Interviewer: The target is a Bet v I/Major latex protein domain-containing protein from Populus, with this sequence: MGVITLENEFAVAVAPAKLFKAYCLEIDTLLPKILPEHIKSSEIIEGNGGPGTIRKITFAEGKELSYAKQKIEAIDEENLTYSFSLIEANVWKDAVEKVTYEHKFVPTPEGGSICKRTSTYYIKGDA

The starting nanobody, numbered sequentially along its chain, is: QVQLQESGGGLVQPGGSLRLSCAASGTTFGLDFMGWYRQAPGKERELVASILWGLFKFYAESVEGRFTISRDNVKNTLYLQMNSLKPEDTAMYYCRDLLTGSWGQGTQVTVSS

Co-folded model of the target and the binder:
């Protein structure tokens, strides 16, 4: 059983509120349109879009990777923080429990954002 | 303002290997949504490999089992390991940030005896 945590920051040339709206609130619904070669559909299978929502992502046909499930962990629009987990994927079998991404969006003087992200990989114990 | 710069192309004999690199600078989204594309003479660009959420890897059928996409977030670099190269793999290879749509300048791979 392993837990690997990575922290990083990266700049994005989009204002924090716009970036939060696009990436945290809208991108999962938009992925089939943005990435049609990779993503066939993205559907809510539990919940209503808030914390606890589970979304099933169906990937393009003809690949071993066929689906993943995403769970929204936390959304805080006032403080511009967003967390989600990829909690299931057919290719993980019994190797990965989940991967959690935590984001905070901070304004820059130039009108863009710094995204501070923590990624946590939960590896099942056989390795 | 993502800037992507590919390197590692060259001339190689059939069956050989090359490793392409794509150095990213400016505003990327942590290399989470990246792809390698190629364009052979007279053909349209085609997807070769991609990585989604920095995690899920996708390969074109023509390269599956021979090519491997990977990334190094410390060096902010995307890689394409190309093994068992065939003349059909001859093309200009491009990296792309899939969320912004930004392209690199390309690096030429030529597989010829």
């Amino acid at each position: 059983m392993g837990v690997i945590t990575l922290e990083n920051e990266f700049a994005v040339a989009v204002a924090p509120a716009k970036l939060f709206k696009a990436y945290c609130l809208e991108i999962d619904t938009l992925l089939p349109k943005i990435l049609p070669e990779h993503i066939k559909s993205s559907e809510i299978i539990e919940g209503n879009g808030g914390p606890g929502t589970i979304r099933k992502i169906t990937f393009a046909e003809g690949k071993e990777l066929s689906y993943a499930k995403q769970k929204i962990e936390a959304i805080d629009e006032e403080n511009l923080t967003y967390s989600f987990s990829l909690i299931e994927a057919n290719v993980w079998k019994d190797a990965v429990e989940k991967v959690t991404y935590e984001h905070k969006f901070v304004p820059t003087p130039e009108g863009g954002s710094i995204c501070k992200r923590t990624s946590t990989y939960y590896i099942k114990g056989d390795a | 303002q993502v800037q992507l710069q590919e390197s590692g192309g060259g001339l190689v004999q059939p069956g050989g290997s090359l490793r392409l690199s794509c150095a990213a600078s400016g505003t990327t989204f942590g290399l989470d949504f990246m792809g390698w594309y190629r364009q052979a003479p007279g053909k349209e660009r085609e997807l070769v490999a991609s990585i989604l959420w920095g995690l899920f890897k996708f390969y074109a059928e023509s390269v599956e089992g021979r090519f491997t996409i990977s990334r190094d977030n410390v060096k902010n670099t995307l890689y394409l390991q190309m093994n068992s190269l065939k003349p059909e793999d001859t093309a200009m290879y491009y990296c792309r940030d899939l969320l912004t749509g930004s392209w690199g300048q390309g690096t030429q791979v030529t597989v010829s005896s």

Designer: All structures and binding changes here are computed predictions, not laboratory measurements.

Interviewer: What does F29L do in the nanobody's CDR1?

Designer: Predicted affinity is essentially unchanged. F29 rests against target V12, Y23 and C115. Leucine keeps only Y23 of these but adds a backbone hydrogen bond to target R117, while binder T27 leaves target V12. The gain may offset the losses, and the starting sequence remains the working design.

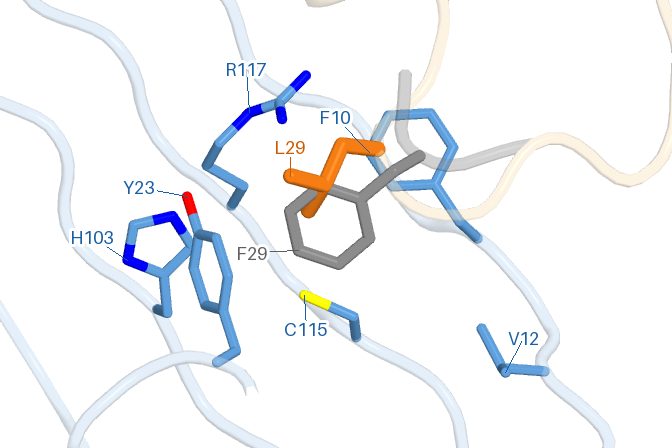
F29L is shown near target V12, Y23, C115 and R117, with the old side chain gray, the new one orange and target residues blue. In every panel, a dashed line is a polar contact in that particular model; a bond that most other predictions lack is treated as absent in the text.

Interviewer: How about T28I/L52I, in CDR1 and CDR2?

Designer: There is no appreciable change in predicted affinity, so neither is kept. T28 only grazes target F10, whereas isoleucine settles against target L19 and Y23. At position 52, isoleucine retains target H38 but loses I39 and F59. Better packing in one loop could be cancelling poorer packing in the other.

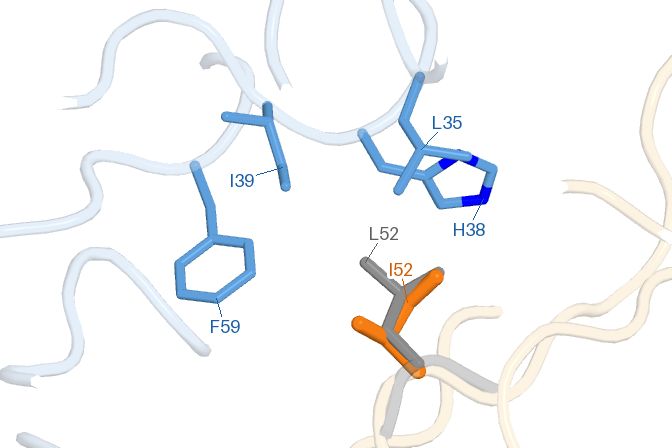
L52I is shown with target H38, I39 and F59.

Interviewer: What happens with F56S in CDR2?

Designer: Predicted affinity decreases sharply. The phenylalanine sits among target F59, L65, A68, L86, A89 and W92, a hydrophobic pocket that a small, polar serine is poorly suited to fill. This design has no reliable modelled pose, so its new contacts can't be described. F56 stays.

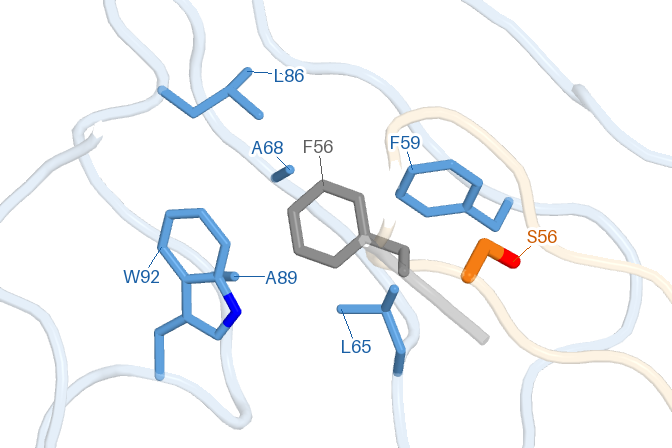
F56S is shown with target F59, L65, L86 and W92.

Interviewer: And F56L at the same position?

Designer: Predicted affinity decreases, though less than with serine. Leucine still meets target F59 and L65, but no longer packs against A68, L86, A89 or W92. Taken together, these designs suggest that the pocket needs the reach of a large side chain as well as hydrophobicity. The working design keeps phenylalanine.

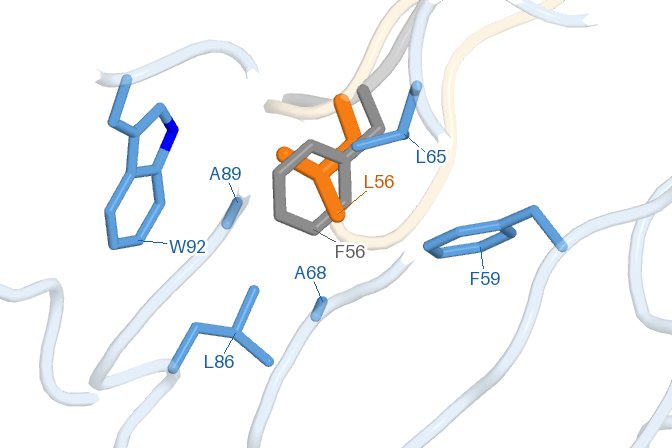
F56L is shown among target F59, L65, A68, L86, A89 and W92.

Interviewer: What about F58Y/L99M, in CDR2 and CDR3?

Designer: Predicted affinity increases, and this becomes the working design. L99 hardly reaches target I27, while the longer, flexible methionine lies across target I27, L31, I34 and L35. Y58 keeps the phenylalanine's contact with target K63 but loses H38. Elsewhere, binder T28 gains a backbone hydrogen bond to target Y23, and binder N73 meets target N8. Covering the hydrophobic patch is a plausible benefit, but the two substitutions can't be credited separately.

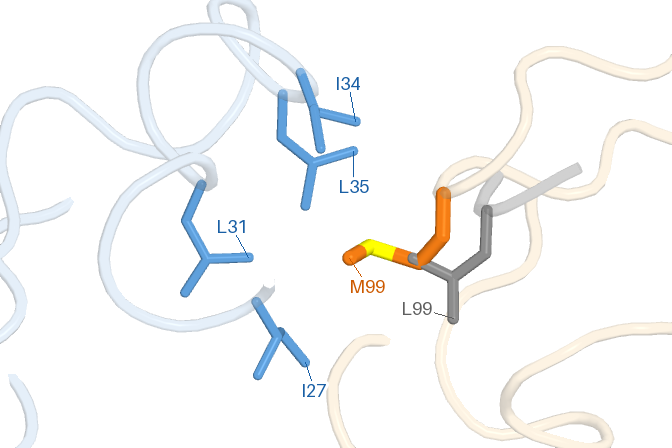
L99M is shown with target I27, L31, I34 and L35.

Interviewer: How does F33G in CDR1 fare?

Designer: It decreases predicted affinity and is set aside. F33 leans on target L35, whereas glycine makes no stable contact and the pose shifts. Binder L31 and D32 pick up target F10 and Y23 respectively, but the hydrogen bonds from binder T28 to target Y23 and from binder Y37 to target E37 disappear. The ring probably helps hold the nanobody in position.

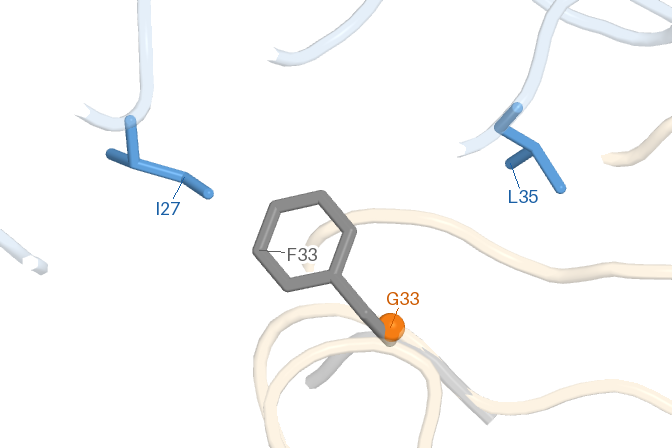
F33G is shown near target I27 and L35.

Interviewer: What comes of F29M/L55I, in CDR1 and CDR2?

Designer: Predicted affinity stays about level, so the working design stands. In that design F29 touches target Y23 and I27, and methionine retains just Y23. I55 keeps the leucine's contact with target W92 and trades V99 for Y121. Binder M99 also loses target L31 and L35. Both replacements remain hydrophobic, which may be why the rearrangement is tolerated.

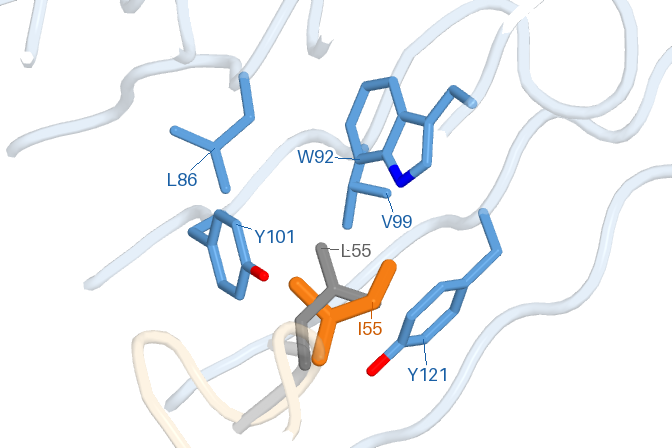
L55I is shown with target W92, V99 and Y121.

Interviewer: And T28L/L55V, in those same loops?

Designer: This pair increases predicted affinity and is carried forward as the working design. L28 preserves the backbone hydrogen bond to target Y23 and adds packing against target L19. V55 gives up the leucine's packing on target W92 and V99, and only brushes L86, W92, Y101 and Y121. The contacts point toward new hydrophobic burial at position 28, although neither substitution appears alone.

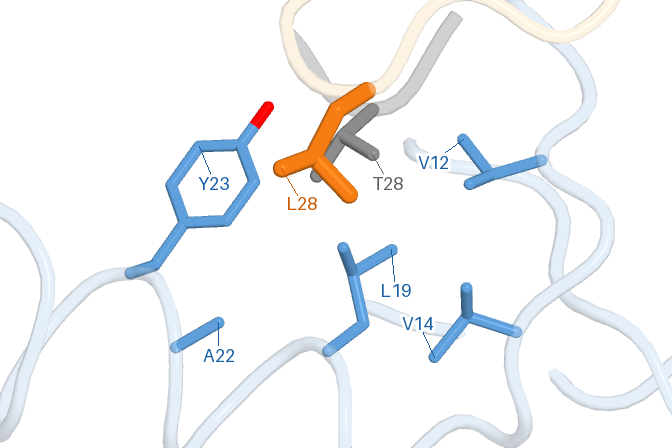
T28L is shown with target V14, L19 and Y23.

Interviewer: What is the result of F29P/S50H, again in CDR1 and CDR2?

Designer: A large decrease in predicted affinity, and both are dropped. Proline keeps target Y23, exchanges I27 for F10 and C115, and forms a backbone hydrogen bond to R117, while binder L28 loses its bond to target Y23. H50 rests against target H38 without the hydrogen bond that serine makes. Proline's constrained backbone, histidine's bulk or the missing bonds could be responsible.

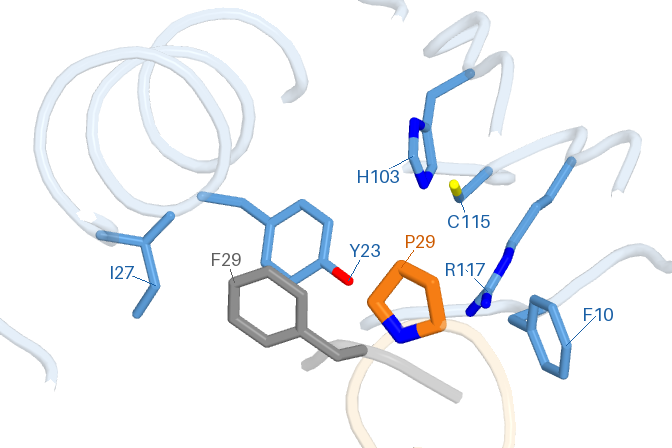
F29P is shown with target F10, Y23, C115 and R117.

Interviewer: What about G26W in CDR1 together with S50L?

Designer: Predicted affinity decreases steeply, leaving the working design as it is. Tryptophan packs against target A11 and V12, which glycine only skims. L50 touches target H38, but its side chain cannot hydrogen bond. Binder F33, L52 and F56 also lose target L35, H38 and F59 respectively. Both designs that enlarge S50 lose its bond, suggesting that a small polar residue fits there, though each carries another substitution.

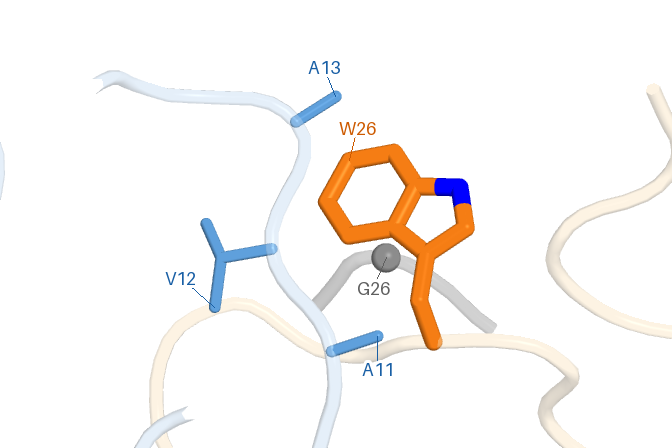
G26W is shown beside target A11, V12 and A13.

Interviewer: What does F29L do in the current working design?

Designer: Once again, predicted affinity hardly moves. Leucine keeps target Y23, loses I27 and gains the backbone hydrogen bond to R117. Binder L28 loses its bond to target Y23, and a few other contacts shift. Position 29 seems to accept an aliphatic residue without benefiting from it, so F29 remains.

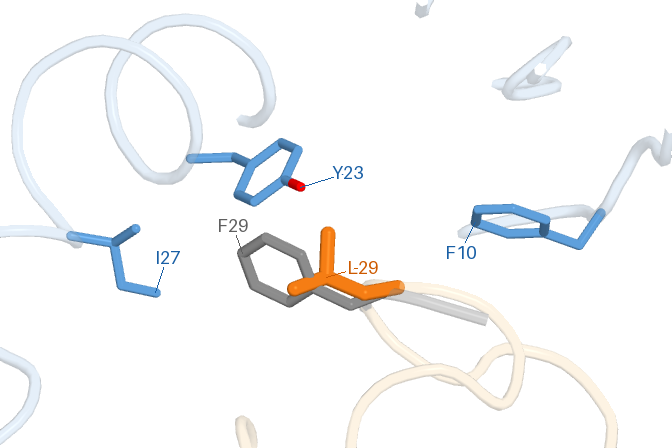
F29L is shown with target F10, Y23 and I27.

Interviewer: How does M99I in CDR3 turn out?

Designer: Predicted affinity increases, making this the working design. Isoleucine holds on to target I27 and I34 but gives up the methionine's contacts with L31 and L35. Binder F33 moves from target L35 to L31, while binder L28 gains target V14 and F29 gains target A22. Position 99 itself touches less, so the benefit may come from a compact, branched side chain letting CDR1 settle more closely.

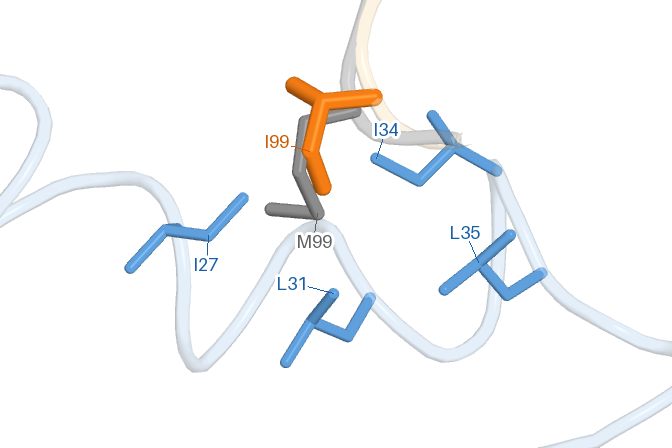
M99I is shown with target I27, L31, I34 and L35.

Interviewer: And Y59R in CDR2?

Designer: Predicted affinity is about the same, and Y59 is retained. The tyrosine's backbone hydrogen bonds to target K63, whereas arginine has no lasting contact. Binder Y58, which touches target H38 in the working design, loses that contact too. These losses don't explain the neutral outcome, but they suggest that this edge of the interface is forgiving.

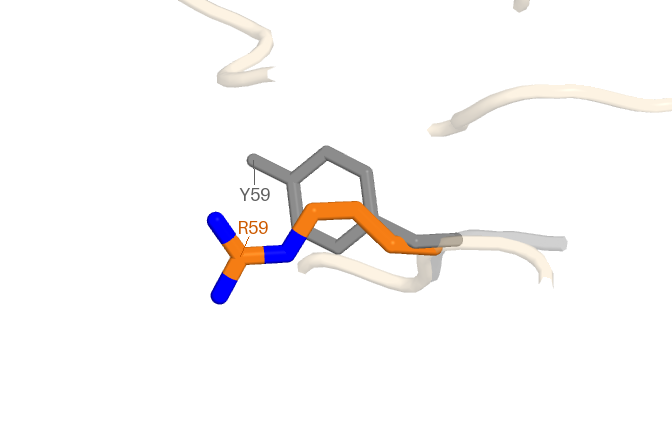
Y59R is shown with no target residue close enough to be drawn.

Interviewer: What happens with D32T in CDR1?

Designer: Predicted affinity decreases markedly, so D32 stays. Aspartate forms a salt bridge with target R117, which the neutral threonine scarcely touches. Binder S50 and L52 lose their packing on target H38, and L52 also leaves F59. New contacts from binder L28, G30 and F33 don't compensate. The charge pair probably helps position the wider interface.

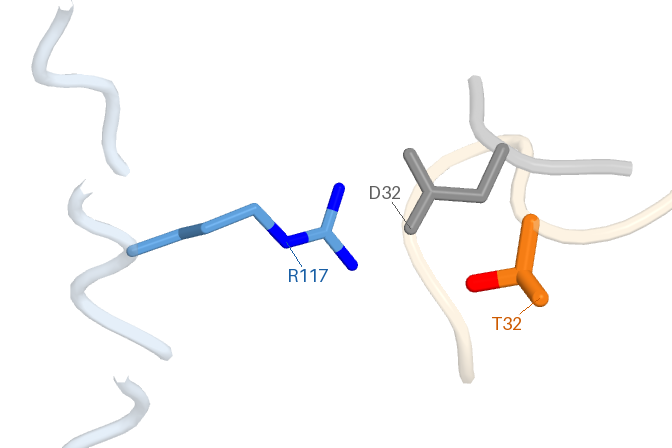
D32T is shown with target R117.

Interviewer: What about L52N in CDR2?

Designer: The decrease in predicted affinity is large, and the substitution is not kept. Leucine nestles against target H38 and F59, but with asparagine no dependable pose emerges. The residues are similar in size, so a polar amide against those rings is the likely problem. That fits the earlier tolerance of hydrophobic isoleucine, albeit alongside T28I.

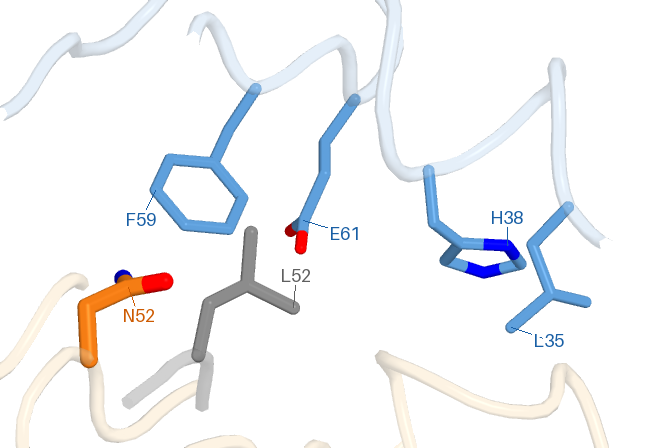
L52N is shown near target L35, H38, F59 and E61.

Interviewer: How does G30I/W53F fare, in CDR1 and CDR2?

Designer: It strongly decreases predicted affinity, and neither is adopted. G30 lightly touches target F10 and Y23, while isoleucine presses against N8, F10 and R117. F53 keeps the tryptophan's contacts with target L31, I39, I57, F59 and L86 and its backbone hydrogen bond to Y101, but loses F84. Binder L28 loses target V14 and its bond to Y23, and F29 loses target A22. A displaced CDR1, a less completely filled pocket or both could explain it.

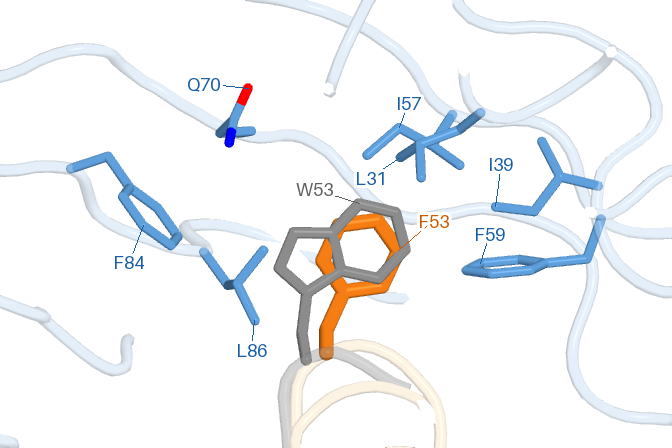
W53F is shown among target L31, I39, I57, F59, F84 and L86.

Interviewer: And G30A/I99L, in CDR1 and CDR3?

Designer: Predicted affinity decreases substantially, so the working design is unchanged. Alanine packs against target F10, but L99 makes only glancing contact with the patch where isoleucine holds target I27 and I34. Binder L28 and F29 lose the same contacts as in the previous design. That repetition suggests CDR1 needs glycine's small size or backbone freedom at position 30, though the looser fit at 99 may also contribute.

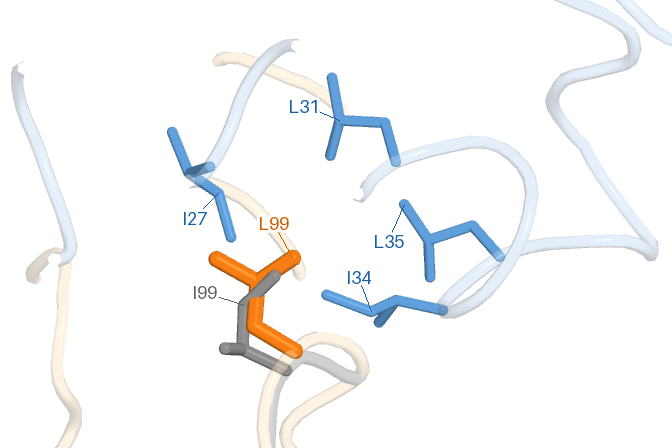
I99L is shown with target I27, L31, I34 and L35.

Interviewer: Which design is best overall?

Designer: The one carrying T28L/L55V/F58Y/L99I relative to the start. Its modelled interface is confident, and its predicted affinity is much higher.

Its sequence is: QVQLQESGGGLVQPGGSLRLSCAASGTLFGLDFMGWYRQAPGKERELVASILWGVFKYYAESVEGRFTISRDNVKNTLYLQMNSLKPEDTAMYYCRDLITGSWGQGTQVTVSS

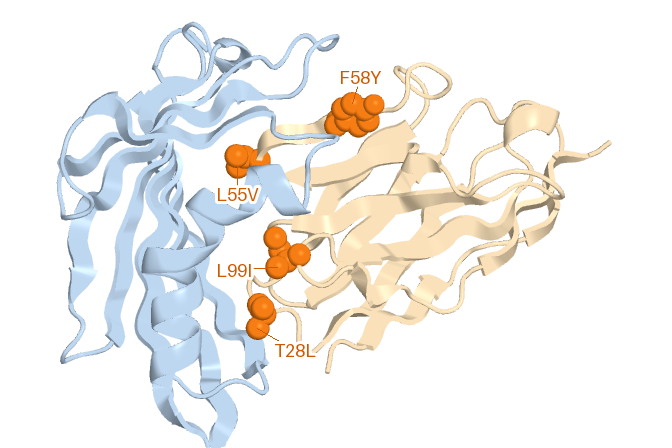
The final complex is shown with the target pale blue, the binder pale orange and the side chains that differ from the start as orange spheres.

Interviewer: What does this target want from a binder?

Designer: The predictions favor a hydrophobic core supplied by CDR2: a large aromatic F56 in the pocket lined by target F59, L65, L86 and W92, and a nonpolar L52 against target H38 and F59. W53 fills the neighbouring space as far as target F84, though its own contribution is never isolated.

Around that core, they favor an acidic D32 opposite target R117, a bulky F33 near target L31 and L35, and a branched I99 against target I27 and I34. Evidence from paired substitutions also supports a hydrophobic L28 by target V14 and L19, a small hydrogen-bonding S50 at target H38, and glycine at 30. Positions 29 and 55 appear to accept several hydrophobic residues, and 59 tolerates arginine.

The predictions argue against shrinking F56 or F33, making position 52 polar and removing the charge at 32, and more tentatively against adding bulk at 30 or 50. They favor side chains that fit their own patch while leaving the neighbouring loops well seated.